The target was an archaeal DUF35 domain-containing protein: MTDTQDGSYDAFLDALEAGDGYYYECSNGHALVPPRRVCPHCGDRELERVTLPETGELVTHTTVAVPTPQFEDDAPYVTAIATFGSVKLTGILQNVDPSDVEIGQEVTVAVESAETTDERTITFHPHD

The starting binder was a nanobody, numbered here sequentially along its chain: QLQLVESGGGLVQPGGSLRLSCEASGFTGVFLYMGWYRQAPGKQRELVAYILVYGPILYADSVKGRFTISRDNAKNTVYLQMNSLRPEDTAIYYCAKSDLLTIDEDNEYWGKGTPVTVSS

Structure prediction before any mutation:
Amino acid sequence: MTDTQDGSYDAFLDALEAGDGYYYECSNGHALVPPRRVCPHCGDRELERVTLPETGELVTHTTVAVPTPQFEDDAPYVTAIATFGSVKLTGILQNVDPSDVEIGQEVTVAVESAETTDERTITFHPHD
Amino acid sequence: QLQLVESGGGLVQPGGSLRLSCEASGFTGVFLYMGWYRQAPGKQRELVAYILVYGPILYADSVKGRFTISRDNAKNTVYLQMNSLRPEDTAIYYCAKSDLLTIDEDNEYWGKGTPVTVSS
């Protein structure tokens, strides 16, 4: 059995949690995280690490009324996609009334552990 | 070789329900995203719903409240329960999975699609 993460996802979360977030870009500008040996868009093998910006912009969101077991006590919650530089990340939008969420608003990113599963998730927070 | 196979599509009347499933075969690691896209004739492929391996779910606004995505970790399978179906839900539904955090159609593994037709 091969460990298909190779620790890359966990390493990404560790770095993000420490404020040292990053992603990779190929020489043609395609962004990815976690790293791969080749760019899946164009086959480029030249991949460089890029520092993740401290703020991102919301691209889309949804309010979830029927949660996974991990979030059973937190429904409804808001899942969002936010762009940080050239990469889109998905996370749980925190500290905001769902009715006040606006596309294009700035957010910061963090990592939080679920109380019931010990799994880490990416969270977004309004940036004032 | 990794293959994704959708099932559960078909013809249904407005107001009806269908349950789609997507199984992966072949050796694979951990998918960070699993989800559903759809493409109606003459339209671009659009996201319907996805679920992260660690729990967060996102739905397109057009299906929110009517569709429910879920997964079975033991079977490495993702499901889409589609209720209150409308003629505008008619499309080919594609399963997609990714081992990347970037959401991009070119970065995901795709099934061949299962057609859904909602008509009287």

Every structure described, and every gain, loss or lack of change, was a computed estimate rather than a measurement.

The first variant, Gly55→Ala in the binder's CDR2, was predicted to bind far worse. The glycine had only brushed target Thr68, Gln70, Phe71 and Tyr77, yet with alanine the binder could not be placed reliably. Perhaps there was no room for a methyl group, or the loop needed a backbone shape that glycine adopts most easily.

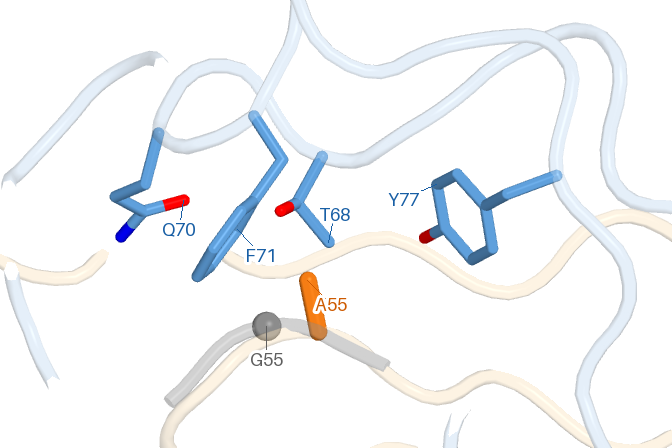
Gly55→Ala, with the old residue in gray, the new in orange, and target Thr68, Gln70, Phe71 and Tyr77 in blue. These views use one predicted model apiece and draw its polar contacts as dashes; a bond that most other predictions lack is treated as absent in the text.

With Leu100→Lys in CDR3, predicted affinity decreased sharply. Leucine had rested against target Leu32 and Arg36, whereas the lysine variant had no trustworthy binding mode. A positive charge beside that arginine may have been repelled.

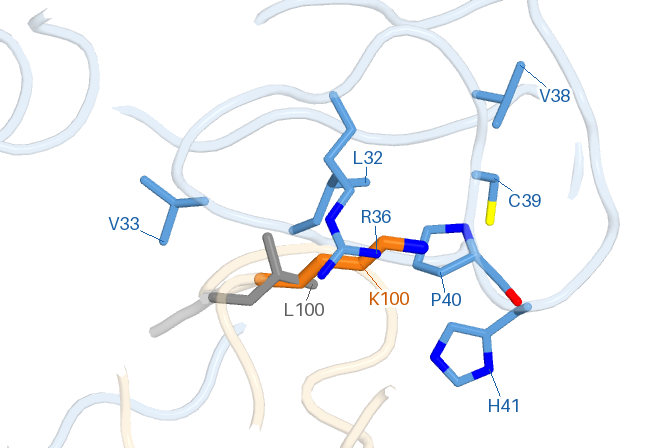
Leu100→Lys, overlaid on the parent's pose, near target Leu32, Val33 and Arg36.

Val30→Thr in CDR1 was predicted to be harmless, with no real gain. Valine had grazed target Thr4 and Gln5, and threonine made no lasting contact, so little seemed to be at stake.

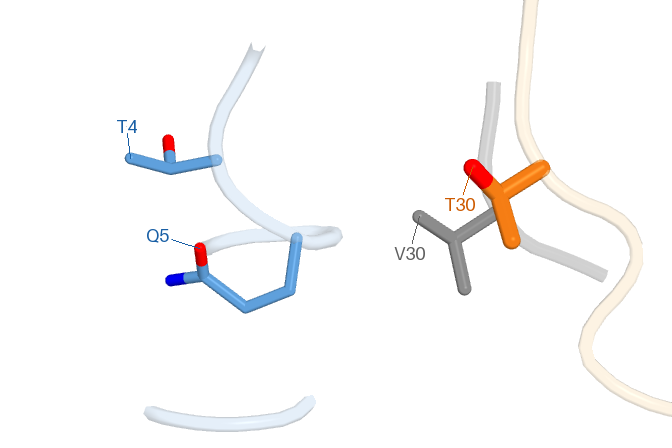
Val30→Thr beside target Thr4 and Gln5.

Ile57→Pro in CDR2 was predicted to destabilize the complex. Isoleucine had touched target Thr68 and made a backbone hydrogen bond to target Thr79; with proline, the model gave no dependable arrangement. Proline lacks an amide hydrogen and restricts the backbone, either of which could have upset that pairing.

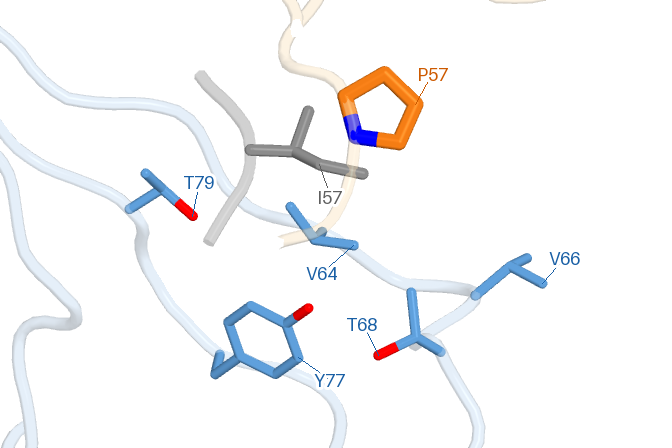
Ile57→Pro with target Thr68, Tyr77 and Thr79.

Still on the starting design, Thr102→Asn in CDR3 increased predicted affinity. Threonine had lain against target Leu32 and Val87. Asparagine kept those contacts, added target Val33, and hydrogen-bonded to the backbone of target Ala31 and Val33. Its amide, both a donor and an acceptor, probably reached backbone groups that the shorter threonine left unused. This variant became the parent.

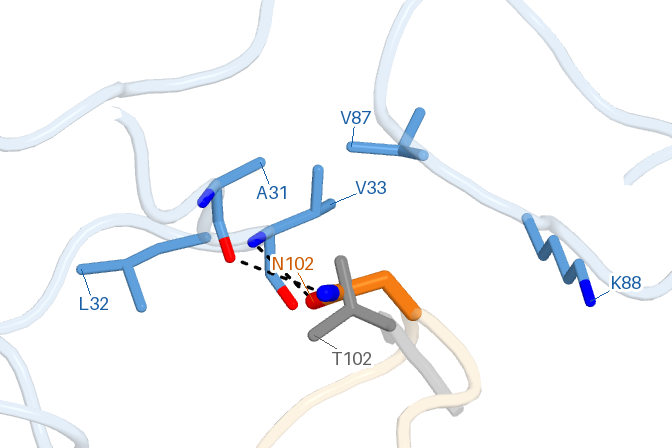
Thr102→Asn among target Ala31, Leu32, Val33 and Val87.

On this parent, Val30→Thr was inferior by the score. Valine had no persistent contact here, and threonine only skimmed target Thr4. Elsewhere, the salt bridge between binder Asp99 and target Arg36 disappeared. That may have been the cost, although the local contacts did not explain the connection.

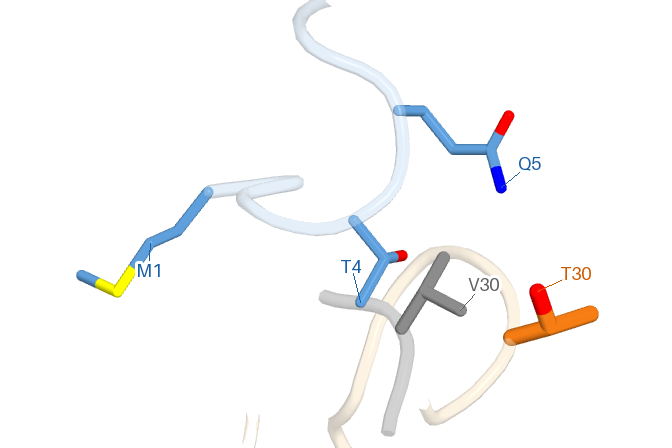
Val30→Thr near target Met1, Thr4 and Gln5.

Leu100→Gln was predicted to stabilize the complex. Glutamine gave up leucine's contact with target Arg36 but stayed against target Leu32, and it hydrogen-bonded to the backbone of target Val33 and Pro34. Its neighbors adjusted: binder Asn102 traded its bond to target Val33 for one to the backbone of target Lys88, and binder Asp106 gained a bond to target His41. Binder Asp99 lost a backbone bond to target Arg36, and binder Asn107 left His41. A neutral amide apparently satisfied the target's backbone without the charge that lysine had brought. The mutation was carried forward alongside Asn102.

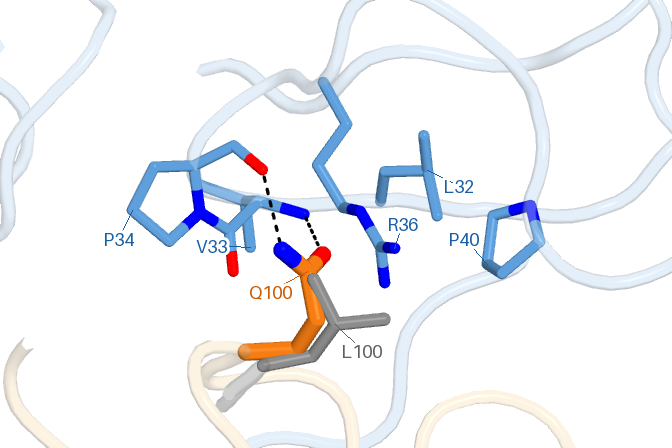
Leu100→Gln with target Leu32, Val33, Pro34 and Arg36.

In that background, Val30→Thr left predicted affinity about the same. Threonine lightly touched target Asp3, Thr4 and Gln5, where valine had held no stable contact, and binder Asp104 lost its hydrogen bond to target His41. Such glancing contacts seemed to offer little, and valine stayed.

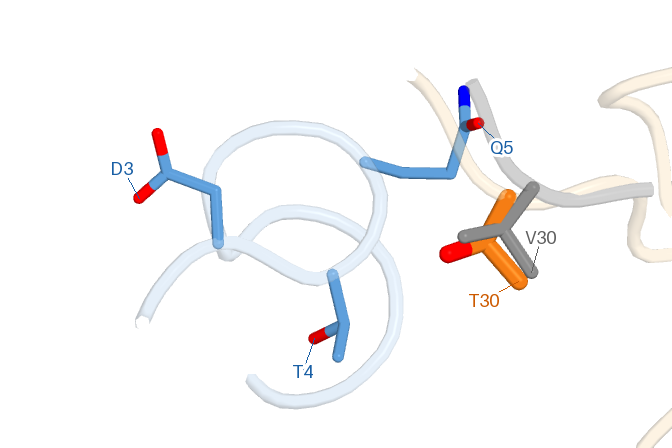
Val30→Thr beside target Asp3, Thr4 and Gln5.

The reversal Asn102→Thr was predicted to be harmful. The binder shifted, and instead of bonding to the backbone of target Ala31 and Lys88, residue 102 lay against target Lys88 and Leu89 and bonded to target Thr90. Binder Tyr33, Asp99 and Gln100 gained hydrogen bonds, but binder Tyr50 lost its hold on Thr90, and binder Leu32 left target Pro34. The new bonds evidently did not make up for the old arrangement.

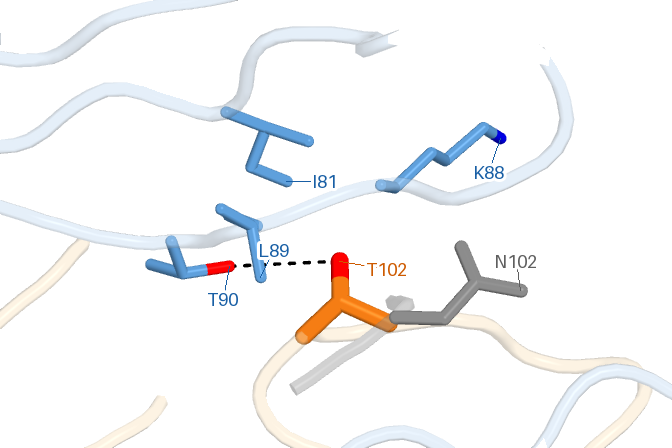
Asn102→Thr, with the parent overlaid on the new pose, near target Lys88, Leu89 and Thr90.

Glu108→Phe in CDR3 was superior by the score. Neither side chain made sustained contact with the target. Nearby, binder Asn107 settled against target Pro40, while binder Asp106 lost its bond to target His41. The contacts did not clearly explain the gain, though an indirect effect on loop shape was possible. Phe108 joined Gln100 and Asn102 in the parent.

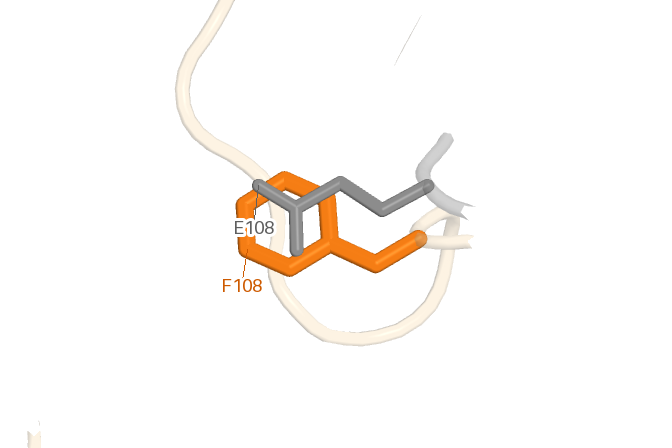
Glu108→Phe, with no target residue close enough to be drawn.

Asp106→Gln in CDR3 was predicted to be neutral. Aspartate had scarcely reached target His41, while the longer glutamine both leaned on it and hydrogen-bonded to it. An added hydrogen bond may merely replace one to water, and the parent was kept.

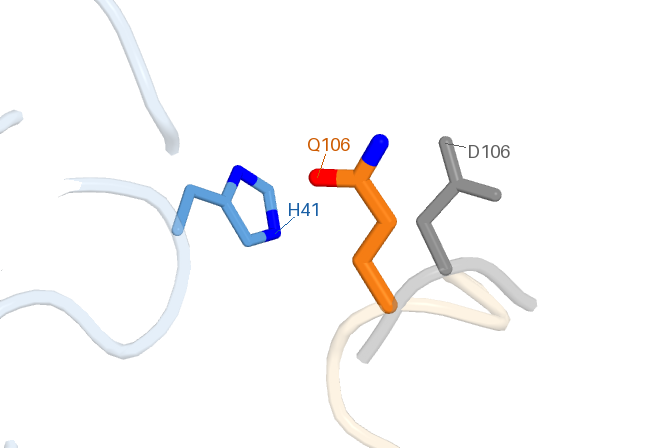
Asp106→Gln next to target His41.

Made in the parent carrying Phe108, Asn102→Thr decreased predicted affinity. Threonine preserved the contact with target Val87 and the bond to the backbone of target Lys88, but not the bond to target Ala31. Binder Tyr109 gained a bond to target Arg36, and binder Tyr59 lost touch with target Val64. The result suggested that asparagine's value lay in linking separate parts of the target's backbone.

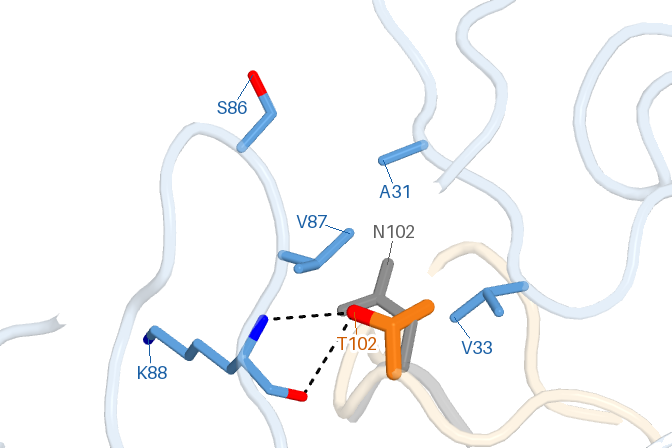
Asn102→Thr with target Ala31, Val87 and Lys88.

The Ile57→Val variant was predicted to bind about as well as the parent and was not adopted. Its side chain met target Val64 instead of Thr68, the backbone bonds to target Tyr77 and Thr79 survived, and binder Lys64 gained a bond to the backbone of target Thr63. Taken with the proline result, this implied that the backbone at position 57 mattered more than the exact aliphatic side chain.

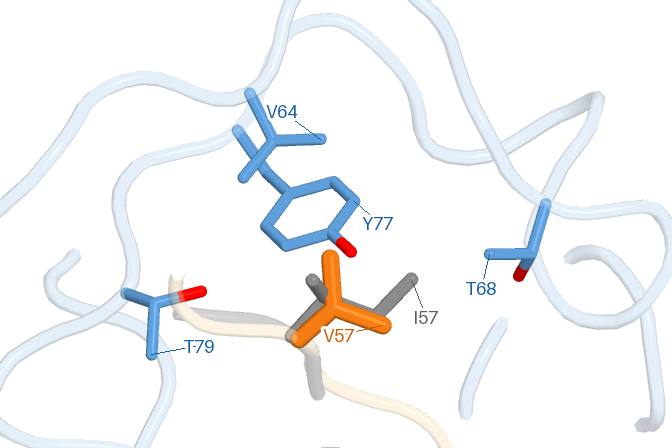
Ile57→Val among target Val64, Thr68, Tyr77 and Thr79.

Leu32→Phe in the binder's CDR1 was predicted to bind worse. Both residues sat against target Tyr9 and Pro34, but with phenylalanine, binder Val53 lost contact with Tyr9 and binder Tyr59 with target Val64. The larger ring may have nudged CDR2 away without finding new partners of its own.

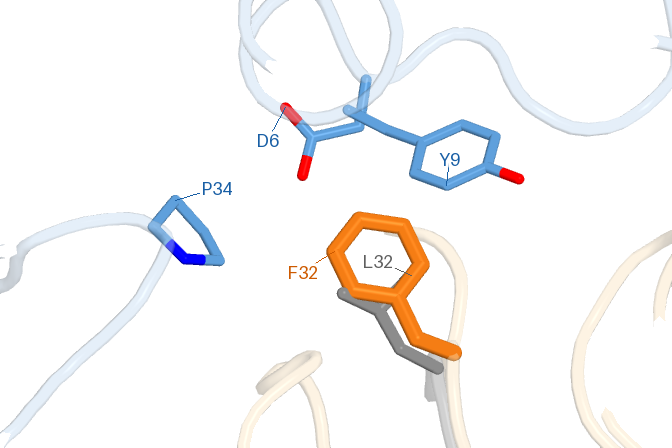
Binder Leu32→Phe with target Asp6, Tyr9 and Pro34.

Asn102→Arg was predicted to destabilize the complex. Arginine touched target Ala31 and still bonded to its backbone, but let go of target Val87 and Lys88. Binder residues 99 to 101 gained contacts, while hydrogen bonds from binder Ile57 to target Tyr77 and from binder Asp104 to target His41 vanished. The long, charged side chain seemed unable to reproduce asparagine's compact bridge.

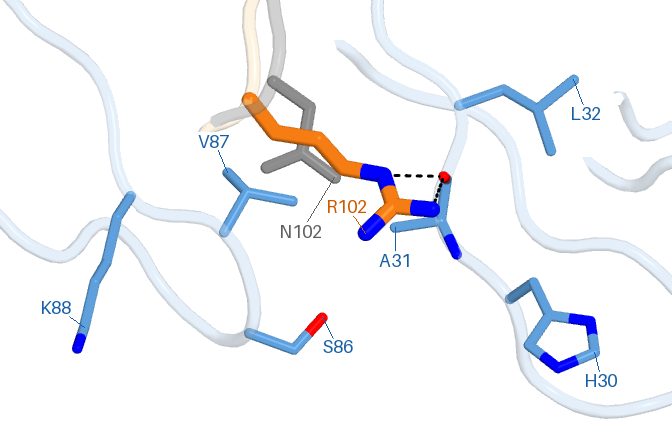
Asn102→Arg near target Ala31, Val87 and Lys88.

Asn102→Tyr brought a large decrease in predicted affinity. The ring lay on target Lys88 and Leu89 with none of asparagine's hydrogen bonds. Although binder Leu101 gained contact with target Val33, binder Tyr50, Tyr54 and Ile57 lost interactions with target Thr90, Ile122 and Tyr77, respectively. Bulk in CDR3 thus appeared to disturb CDR2 as well.

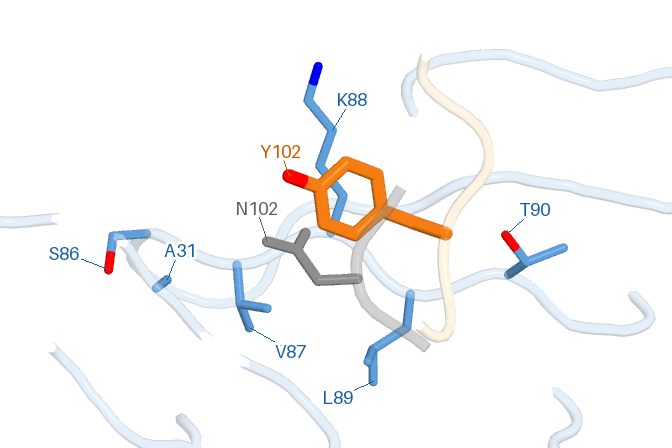
Asn102→Tyr with target Ala31, Lys88, Leu89 and Thr90.

Tyr54→Asp in CDR2 was roughly level with the parent by the score. Tyrosine had covered target Tyr9, Thr121 and Ile122 and bonded to the backbone of target Thr90. Aspartate touched and hydrogen-bonded to Tyr9 and Thr121, and binder Pro56 gained contact with target Phe71. The new interactions plausibly offset the loss of the ring, and tyrosine was retained.

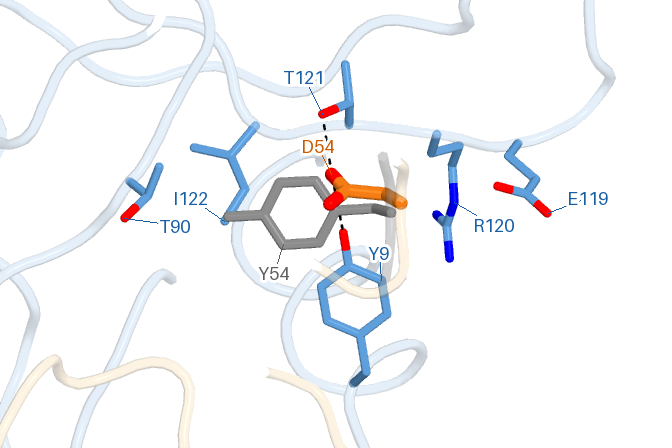
Tyr54→Asp among target Tyr9, Thr90, Thr121 and Ile122.

Asn102→Met was predicted to be very harmful. Methionine nestled among target Tyr23, Val33, Val87 and Leu89, and binder Leu101 also gained hydrophobic contacts, but the bonds to target Ala31 and Lys88 were gone. Binder Leu32 lost target Pro34, binder Val53 lost target Tyr9, and binder Tyr54 lost its bond to target Thr90. Extra nonpolar contact was apparently a poor substitute for well-placed hydrogen bonds.

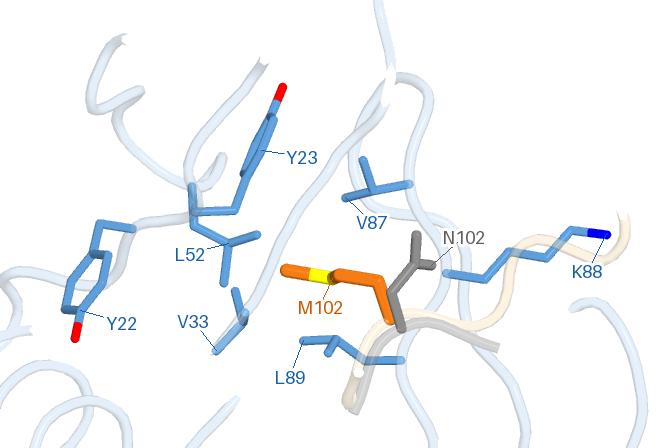
Asn102→Met with target Tyr23, Val33, Val87 and Leu89.

The best design overall combined Leu100→Gln, Thr102→Asn and Glu108→Phe. Its interface was modelled with confidence, and it was predicted to bind far better than the start.

Its sequence was: QLQLVESGGGLVQPGGSLRLSCEASGFTGVFLYMGWYRQAPGKQRELVAYILVYGPILYADSVKGRFTISRDNAKNTVYLQMNSLRPEDTAIYYCAKSDQLNIDEDNFYWGKGTPVTVSS

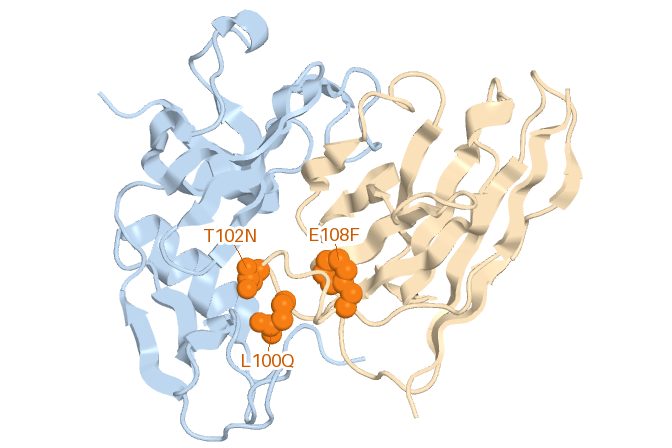
The whole final complex, with the target in pale blue, the binder in pale orange, and the side chains that differ from the start as orange spheres.

Against this target, the predictions favored a CDR3 that read the target's backbone with neutral amides: glutamine at 100 for target Val33 and Pro34, and asparagine at 102 between target Ala31 and Lys88. Around them, binder Asp99 paired with target Arg36, binder Leu101 met target Tyr9 and Phe12, and the backbones of Leu101 and binder Ile103 bonded to target Val33 and Lys88. Phenylalanine was preferred to glutamate at 108 for reasons that remained unclear.

The favored interface also rested on CDR2, with binder Tyr50, Leu52 and Leu58 over the patch around target Thr79, Ile81 and Thr90, glycine at 55, and isoleucine or valine at 57 preserving the backbone bonds. Binder positions 54 and 106 tolerated the alternatives tried, while threonine at 30 never helped. The predictions argued against alanine at 55, proline at 57, lysine at 100, phenylalanine in place of the binder's Leu32, and every replacement tried for Asn102, above all tyrosine and methionine.